Biochemist: An aspartate stands out on one of the target's helices, a lone charge among alanines and other uncharged residues. The target is a DUF1330 domain-containing protein from Actinomycetes, with this sequence: MSKGYVIFTEKISDSDALAAYSAAAVPSVIAAGGTAIIAGPPHLVAEGNWHGDITVVLEFESVATANAWYTGPDYQAVIAQRHEAATSNVVILEGFTPPTLA

The starting minibinder has 73 residues: SEEEKREAEKEYRKIMKRTKSPKLRRAATFLYEKFLEQFKKASSSGSSKALKKARFYLALLYLLFNLDYYFSN

Modelled complex:
Amino acid sequence: MSKGYVIFTEKISDSDALAAYSAAAVPSVIAAGGTAIIAGPPHLVAEGNWHGDITVVLEFESVATANAWYTGPDYQAVIAQRHEAATSNVVILEGFTPPTLA
Amino acid sequence: SEEEKREAEKEYRKIMKRTKSPKLRRAATFLYEKFLEQFKKASSSGSSKALKKARFYLALLYLLFNLDYYFSN
Repeated sequence: MSKGYVIFTEKISDSDALAAYSAAAVPSVIAAGGTAIIAGPPHLVAEGNWHGDITVVLEFESVATANAWYTGPDYQAVIAQRHEAATSNVVILEGFTPPTLA
Repeated sequence: SEEEKREAEKEYRKIMKRTKSPKLRRAATFLYEKFLEQFKKASSSGSSKALKKARFYLALLYLLFNLDYYFSN
């Protein structure tokens, strides 16, 4: 089963509020079996423009789990705190398992 | 690992020394305490689930340091 990913690019307007939001959101991510695999500023914007001051990538066991977390009551209860702290782009992506080569 | 415990303590102490923000201090304290809880569980039982949770809390401590260092004025 392919993993699910939620990618946030966040242009920060209140870093203290973003920190408080992040701590408040953690229990919902853990309850859904998720983890953070990227959380910080880009090391380098190699080409083009990159939205946001930081990028966060959450990994879940499936895209269905990622979507259920995002739309679920626990996360939705704190989402307004993120909106107050940052302007974000958020995307939910399905991972893929590359074919095994013989 | 013991290295991961030292890293978490280092990041927590950096935040607590630098920040004047009560919200950031509370968030850092919460994450550090949760890290220690899961680290102890992972160390005593070998639980890979607890180790993954501890690493999640450590990643967020790194995020909080970056917020304080690069984005707070």

Where does it sit?

Structural biologist: It has no reliable placement on the target. Every structure and binding effect here is predicted, and none is measured.

Biochemist: Taking it as the working design, what does Lys53 to Thr do, in the binder's third helix?

Structural biologist: The candidate ranks about the same and is set aside. Neither version docks convincingly, so there are no contacts to compare.

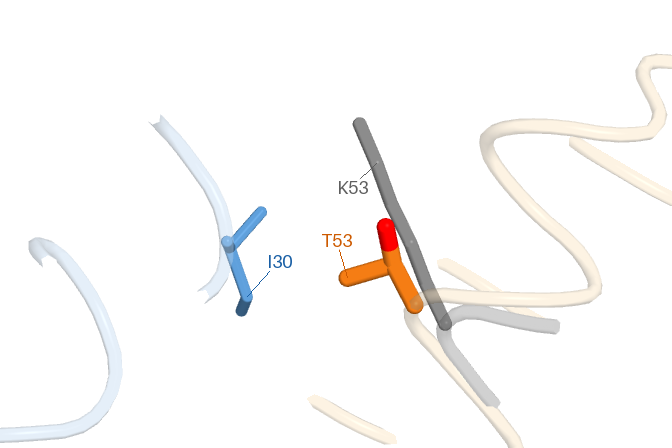
Lys53 to Thr near target Ile30, with the old side chain gray, the new one orange and target residues blue. Only one of the repeated predictions is pictured each time, with dashes for its possible hydrogen bonds; the text goes by what most predictions agree on, which may be fewer bonds.

Biochemist: And Phe56 to Val, Ala59 to Val and Leu67 to Ile, along that helix?

Structural biologist: Computed binding goes up sharply, making this the working design. A definite pose appears: Val56 meets target Ile30 and Thr35, Val59 meets target Ala36, and Ile67 meets target Ser15 and Leu18. Compact, branched hydrophobic side chains seem to suit this largely nonpolar surface, though no single change can take the credit.

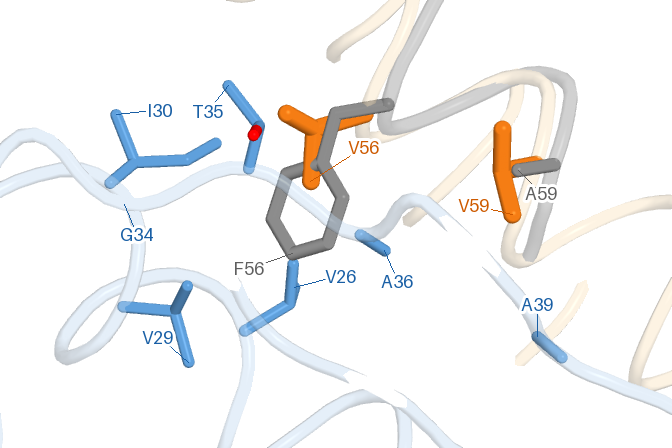
Phe56 to Val and Ala59 to Val beside target Ile30, Thr35 and Ala36.

Biochemist: What about Lys23 to Asn, in the second helix?

Structural biologist: It ranks far lower and is dropped. Lys23 lies against target Asp16; with Asn, docking becomes uncertain. Lysine's reach and positive charge probably suit that acidic neighbor.

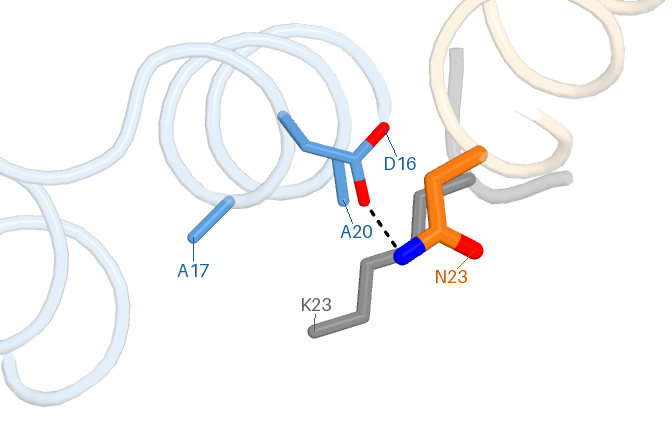
Lys23 to Asn near target Asp16 and Ala20.

Biochemist: Phe30 to Leu with Leu63 to Gln?

Structural biologist: Computed binding goes down steeply. Phe30 covers target Ala23, and Leu63 rests on target Ala39 and Ile54; the candidate has no dependable pose. A smaller side chain or a polar amide could each disturb this nonpolar packing.

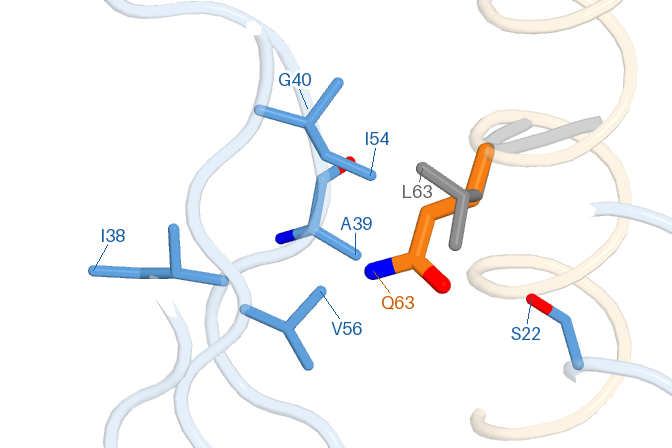
Leu63 to Gln, overlaid on the earlier pose, near target Ala39 and Ile54.

Biochemist: How does Lys23 to Tyr fare with Ser72 to Asp?

Structural biologist: Far lower in rank, with no trustworthy placement. Tyr removes the positive charge beside target Asp16, while Asp72 adds a negative one where the loop serine grazes target Ser15. Either could hurt.

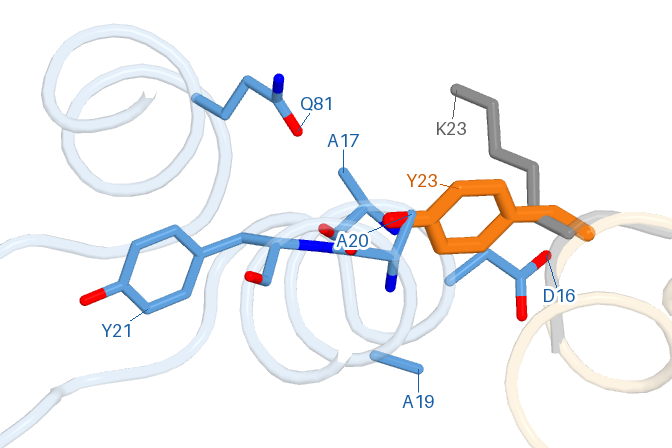
Lys23 to Tyr, overlaid on the earlier pose, near target Asp16 and Ala20.

Biochemist: Leu31 to Phe, Leu63 to Ile and Asn66 to Phe?

Structural biologist: This candidate ranks much lower, its pose uncertain. Leu31 normally touches target Ala23, Leu63 target Ala39 and Ile54, and Asn66 target Pro41. All the replacements are hydrophobic, so greasiness alone seems insufficient.

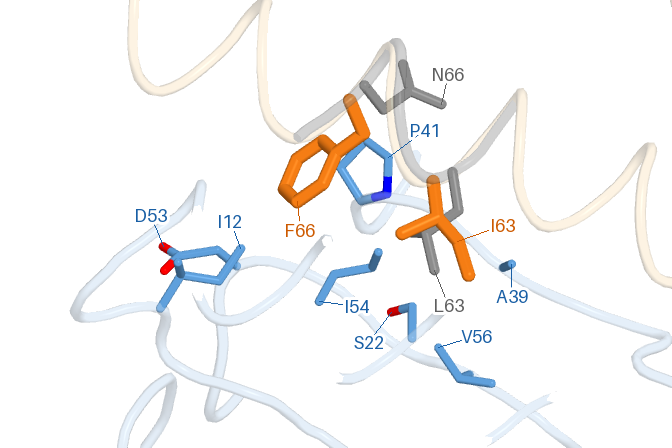
Leu63 to Ile and Asn66 to Phe near target Ala39, Pro41 and Ile54.

Biochemist: What happens with Phe71 to Val, near the end of the third helix?

Structural biologist: Computed binding goes down a long way. The ring spans target Ile12, Asp53 and Ile54, whereas Val touches only target Ser15. Binder Leu63 and Asn66 gain contacts, including a hydrogen bond from Asn66 to target Ala39's backbone, but these apparently cannot replace the ring.

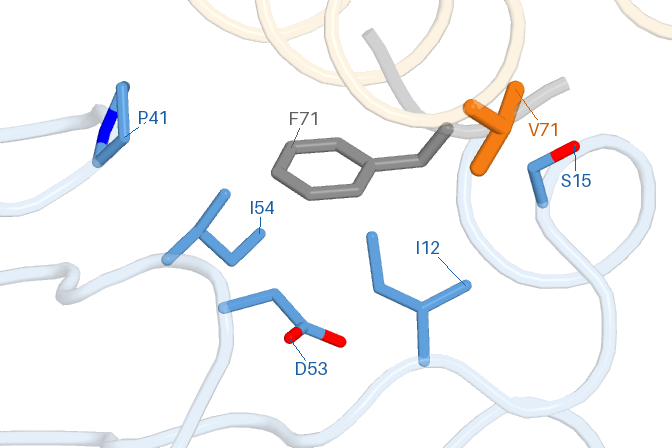
Phe71 to Val near target Ile12, Ser15, Asp53 and Ile54.

Biochemist: Lys23 to Asn again, with Lys53 to Arg?

Structural biologist: It ranks far lower and docks unreliably. Lys53 lies along target Ile30, but Asn23 alone already unsettles the pose, so we learn little about Arg.

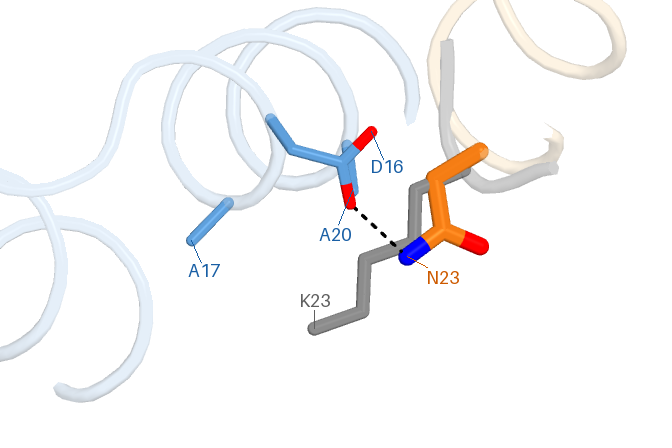
Lys23 to Asn beside target Asp16 and Ala17.

Biochemist: Ala27 to Val with Lys52 to Met?

Structural biologist: Computed binding goes down heavily, and the pose is no longer credible. Ala27 skims target Ala19, Ala20 and Ala23, where Val may crowd the facing helices. Met removes the charge from Lys52, which rests on target Thr35.

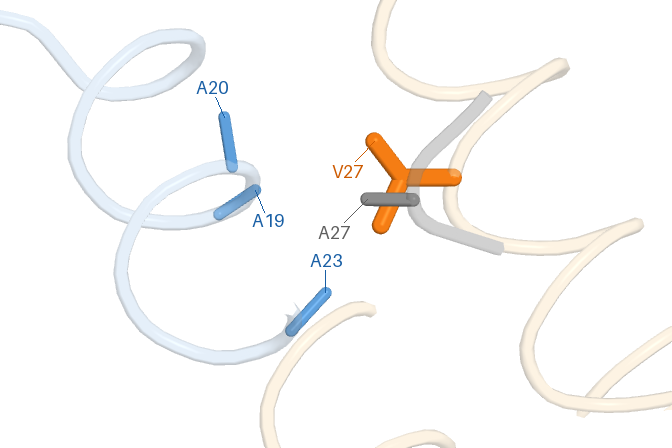
Ala27 to Val facing target Ala19, Ala20 and Ala23.

Biochemist: And Phe30 to Leu with Lys52 to Leu?

Structural biologist: Much lower in rank, without settled docking. The ring on target Ala23 and the lysine on target Thr35 go together, so their effects cannot be separated.

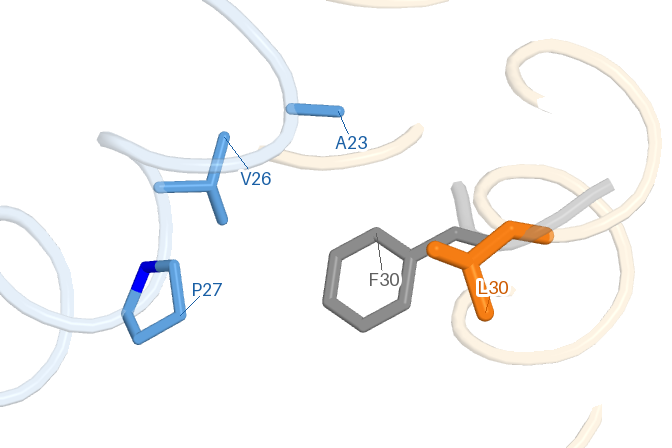
Phe30 to Leu near target Ala23, Val26 and Pro27.

Biochemist: Lys52 to Gln, Val56 to Gln and Tyr57 to Ile?

Structural biologist: The candidate ranks far lower and cannot be placed reliably, so the working design stands. These residues cover target Thr35, Ile30 and Val26. A polar amide at 56 and a missing ring at 57 plausibly spoil hydrophobic packing, and Lys52's charge is gone too.

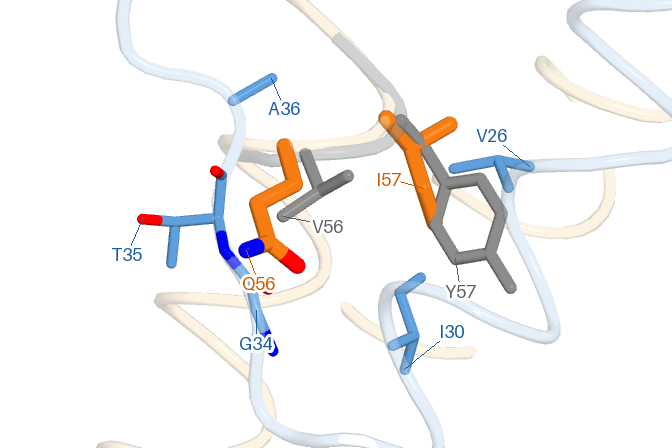
Val56 to Gln and Tyr57 to Ile, overlaid on the earlier pose, near target Val26, Ile30 and Thr35.

Biochemist: What of Lys5 to Leu, in the first helix, with Leu64 to Val, in the third?

Structural biologist: It ranks higher, and both changes carry forward. Position 5 has no stable contact either way, and Val64 keeps Leu's contact with target Ala19. Binder Leu24 now reaches that alanine too, and Ser72 hydrogen-bonds to target Ser15. The shorter Val may allow closer seating, though Leu5 could contribute indirectly.

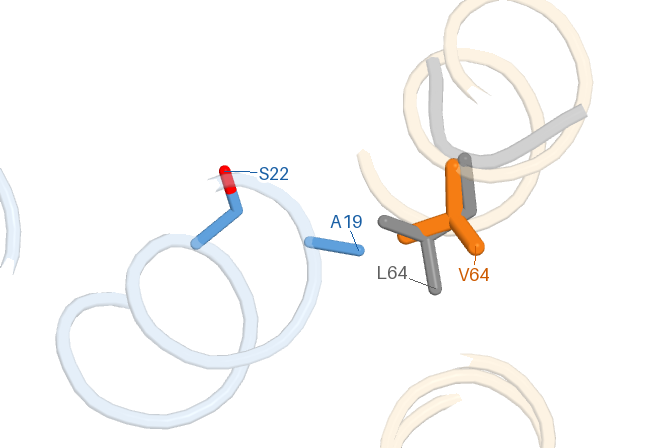
Leu64 to Val near target Ala19 and Ser22.

Biochemist: Asn66 to Tyr?

Structural biologist: Computed binding holds about level, and Asn stays. Tyr keeps target Pro41 and adds target Ile54, which binder Leu63 also picks up. But binder Tyr70 loses that proline and Phe71 that isoleucine, so the contacts seem merely redistributed.

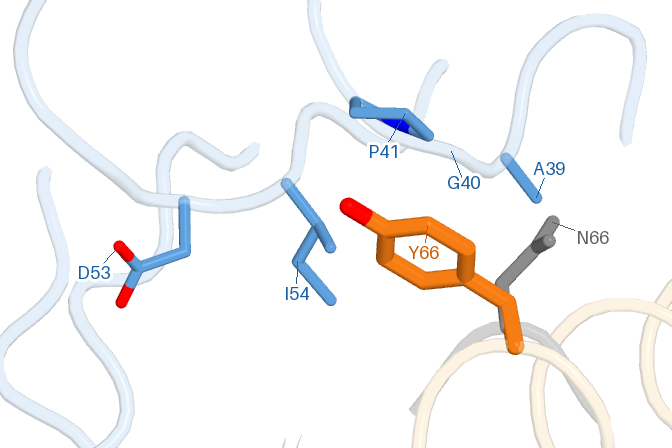
Asn66 to Tyr near target Pro41 and Ile54.

Biochemist: Leu60 to Ile, midway along the third helix?

Structural biologist: Computed binding goes up, and this becomes the working design. Leu touches target Val26; Ile adds target Ser22. Size and hydrophobicity are unchanged, so branching nearer the backbone probably fits better. The gain comes despite losing Ser72's hydrogen bond and Ala27's contact with target Ala19.

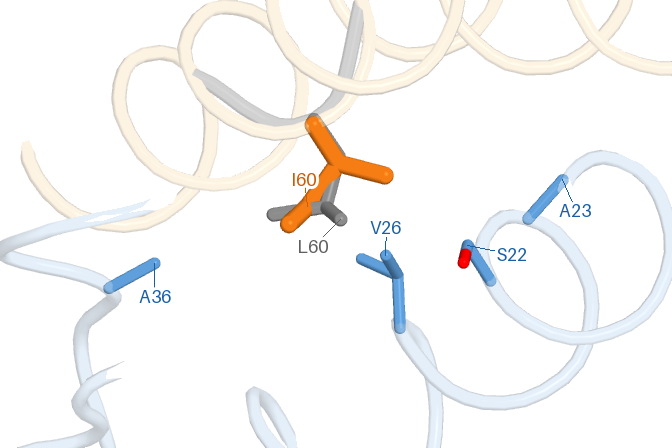
Leu60 to Ile near target Ser22 and Val26.

Biochemist: Ser21 to Lys with Leu31 to Tyr?

Structural biologist: That ranks far lower, with no convincing pose. Ser21, in a loop, hydrogen-bonds to target Asp16, and a long lysine may be unable to reproduce that geometry. Tyr could also be too bulky for Leu31's place against target Ala23.

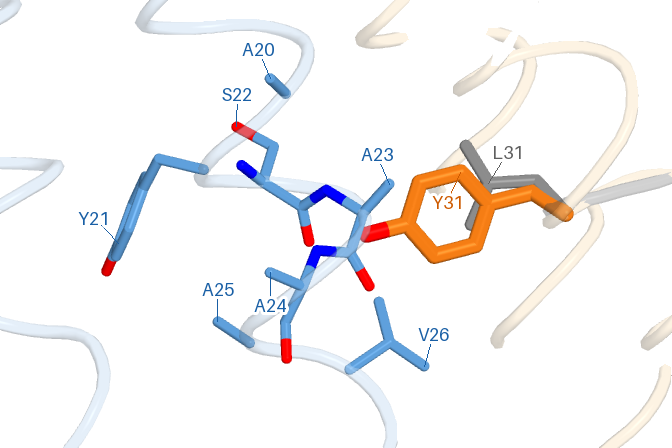
Leu31 to Tyr, overlaid on the earlier pose, near target Ala20 and Ala23.

Biochemist: Ser44 to Arg, in the second helix?

Structural biologist: The rank is essentially unchanged, so Ser stays. Neither side chain makes lasting contact with the target, which probably explains the indifference.

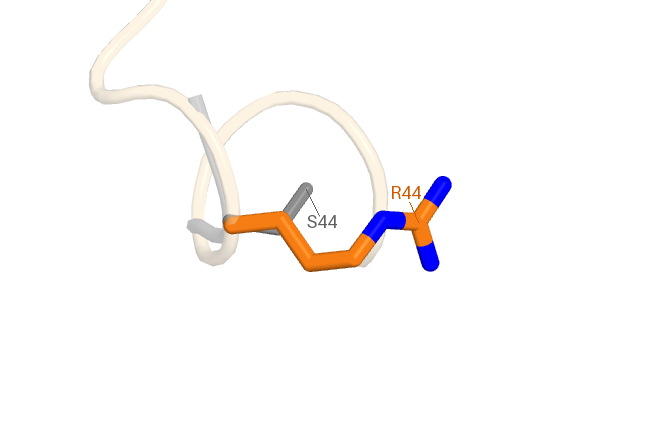
Ser44 to Arg, with no target residue close enough to draw.

Biochemist: Pro22 to Lys with Tyr62 to Arg?

Structural biologist: Computed binding stays about the same, and neither is kept. Neither position engages the target consistently, before or after. Binder Leu24 loses target Asp16 and Ala19 at no evident cost.

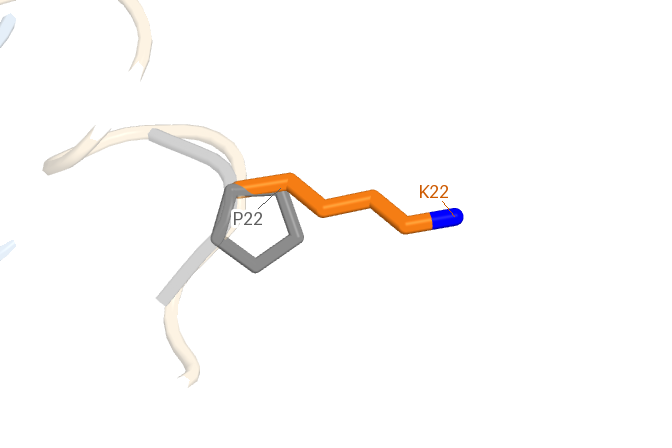
Pro22 to Lys, with no target residue close enough to draw.

Biochemist: Leu31 to Val, Val56 to Met and Val64 to Phe?

Structural biologist: The candidate ranks much lower. Met56 keeps target Ile30 and Thr35 and adds Val26, Val29 and Ala36, while Phe64 still meets target Ala19. However, Val31 only brushes target Ala23, and binder Leu24 and Phe30 lose their contacts. Extra bulk on the third helix, or less at 31, may loosen the second helix's hold.

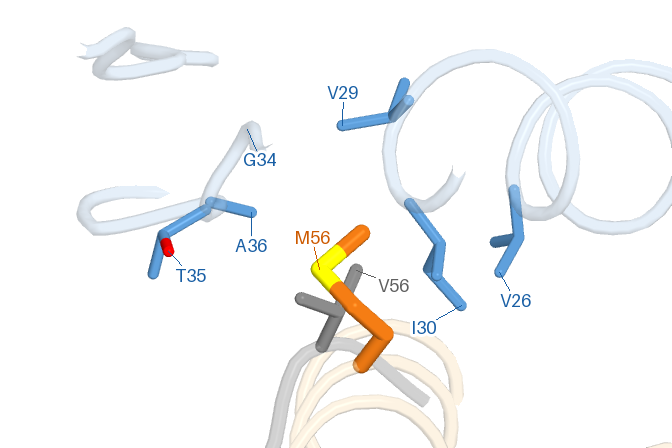
Val56 to Met among target Val26, Val29, Ile30, Thr35 and Ala36.

Biochemist: Which design comes out best overall?

Structural biologist: The one carrying Leu5, Val56, Val59, Ile60, Val64 and Ile67. It ranks far higher than the start, with a confidently predicted interface: SEEELREAEKEYRKIMKRTKSPKLRRAATFLYEKFLEQFKKASSSGSSKALKKARVYLVILYLVFNIDYYFSN

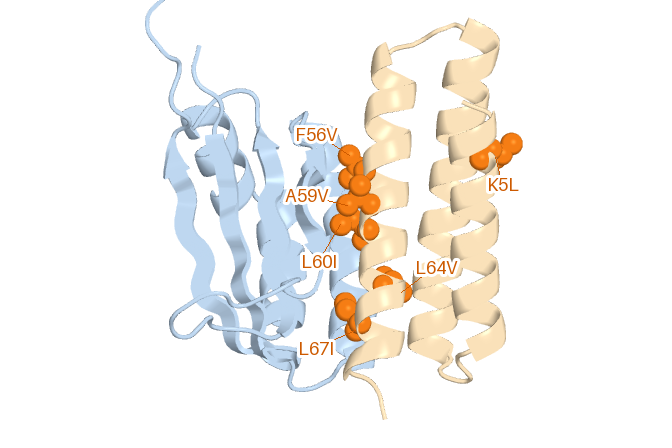
The final complex, target pale blue and binder pale orange, with side chains that differ from the start as orange spheres.

Biochemist: So what does this target want from a binder?

Structural biologist: The predictions favor a third helix lined with compact, branched hydrophobic residues: Val56 on target Ile30 and Thr35, Val59 on target Ala36, Ile60 on target Ser22 and Val26, Leu63 on target Ala39 and Ile54, Val64 on target Ala19, and Ile67 on target Ser15, Leu18 and Ile54. They favor a large ring at binder position 71, against target Ile12, Pro41, Asp53 and Ile54. Binder Tyr57 covers target Val26 and Ile30, while the second helix's Phe30 and Leu31 cover target Ala23.

Polar contacts flank this packing. Binder Ser21 and Lys23 meet target Asp16, and Lys52 ends up with a salt bridge to target Glu61 and a hydrogen bond to target Gly33's backbone.

The clearest things to avoid are replacing Lys23 with a short neutral residue and shrinking Phe71. The predictions also disfavor polar residues at binder positions 56 and 63, bulk at 27 and 64, and replacing Ser21, Phe30, Leu31, Lys52 or Tyr57, though that evidence comes from combined changes.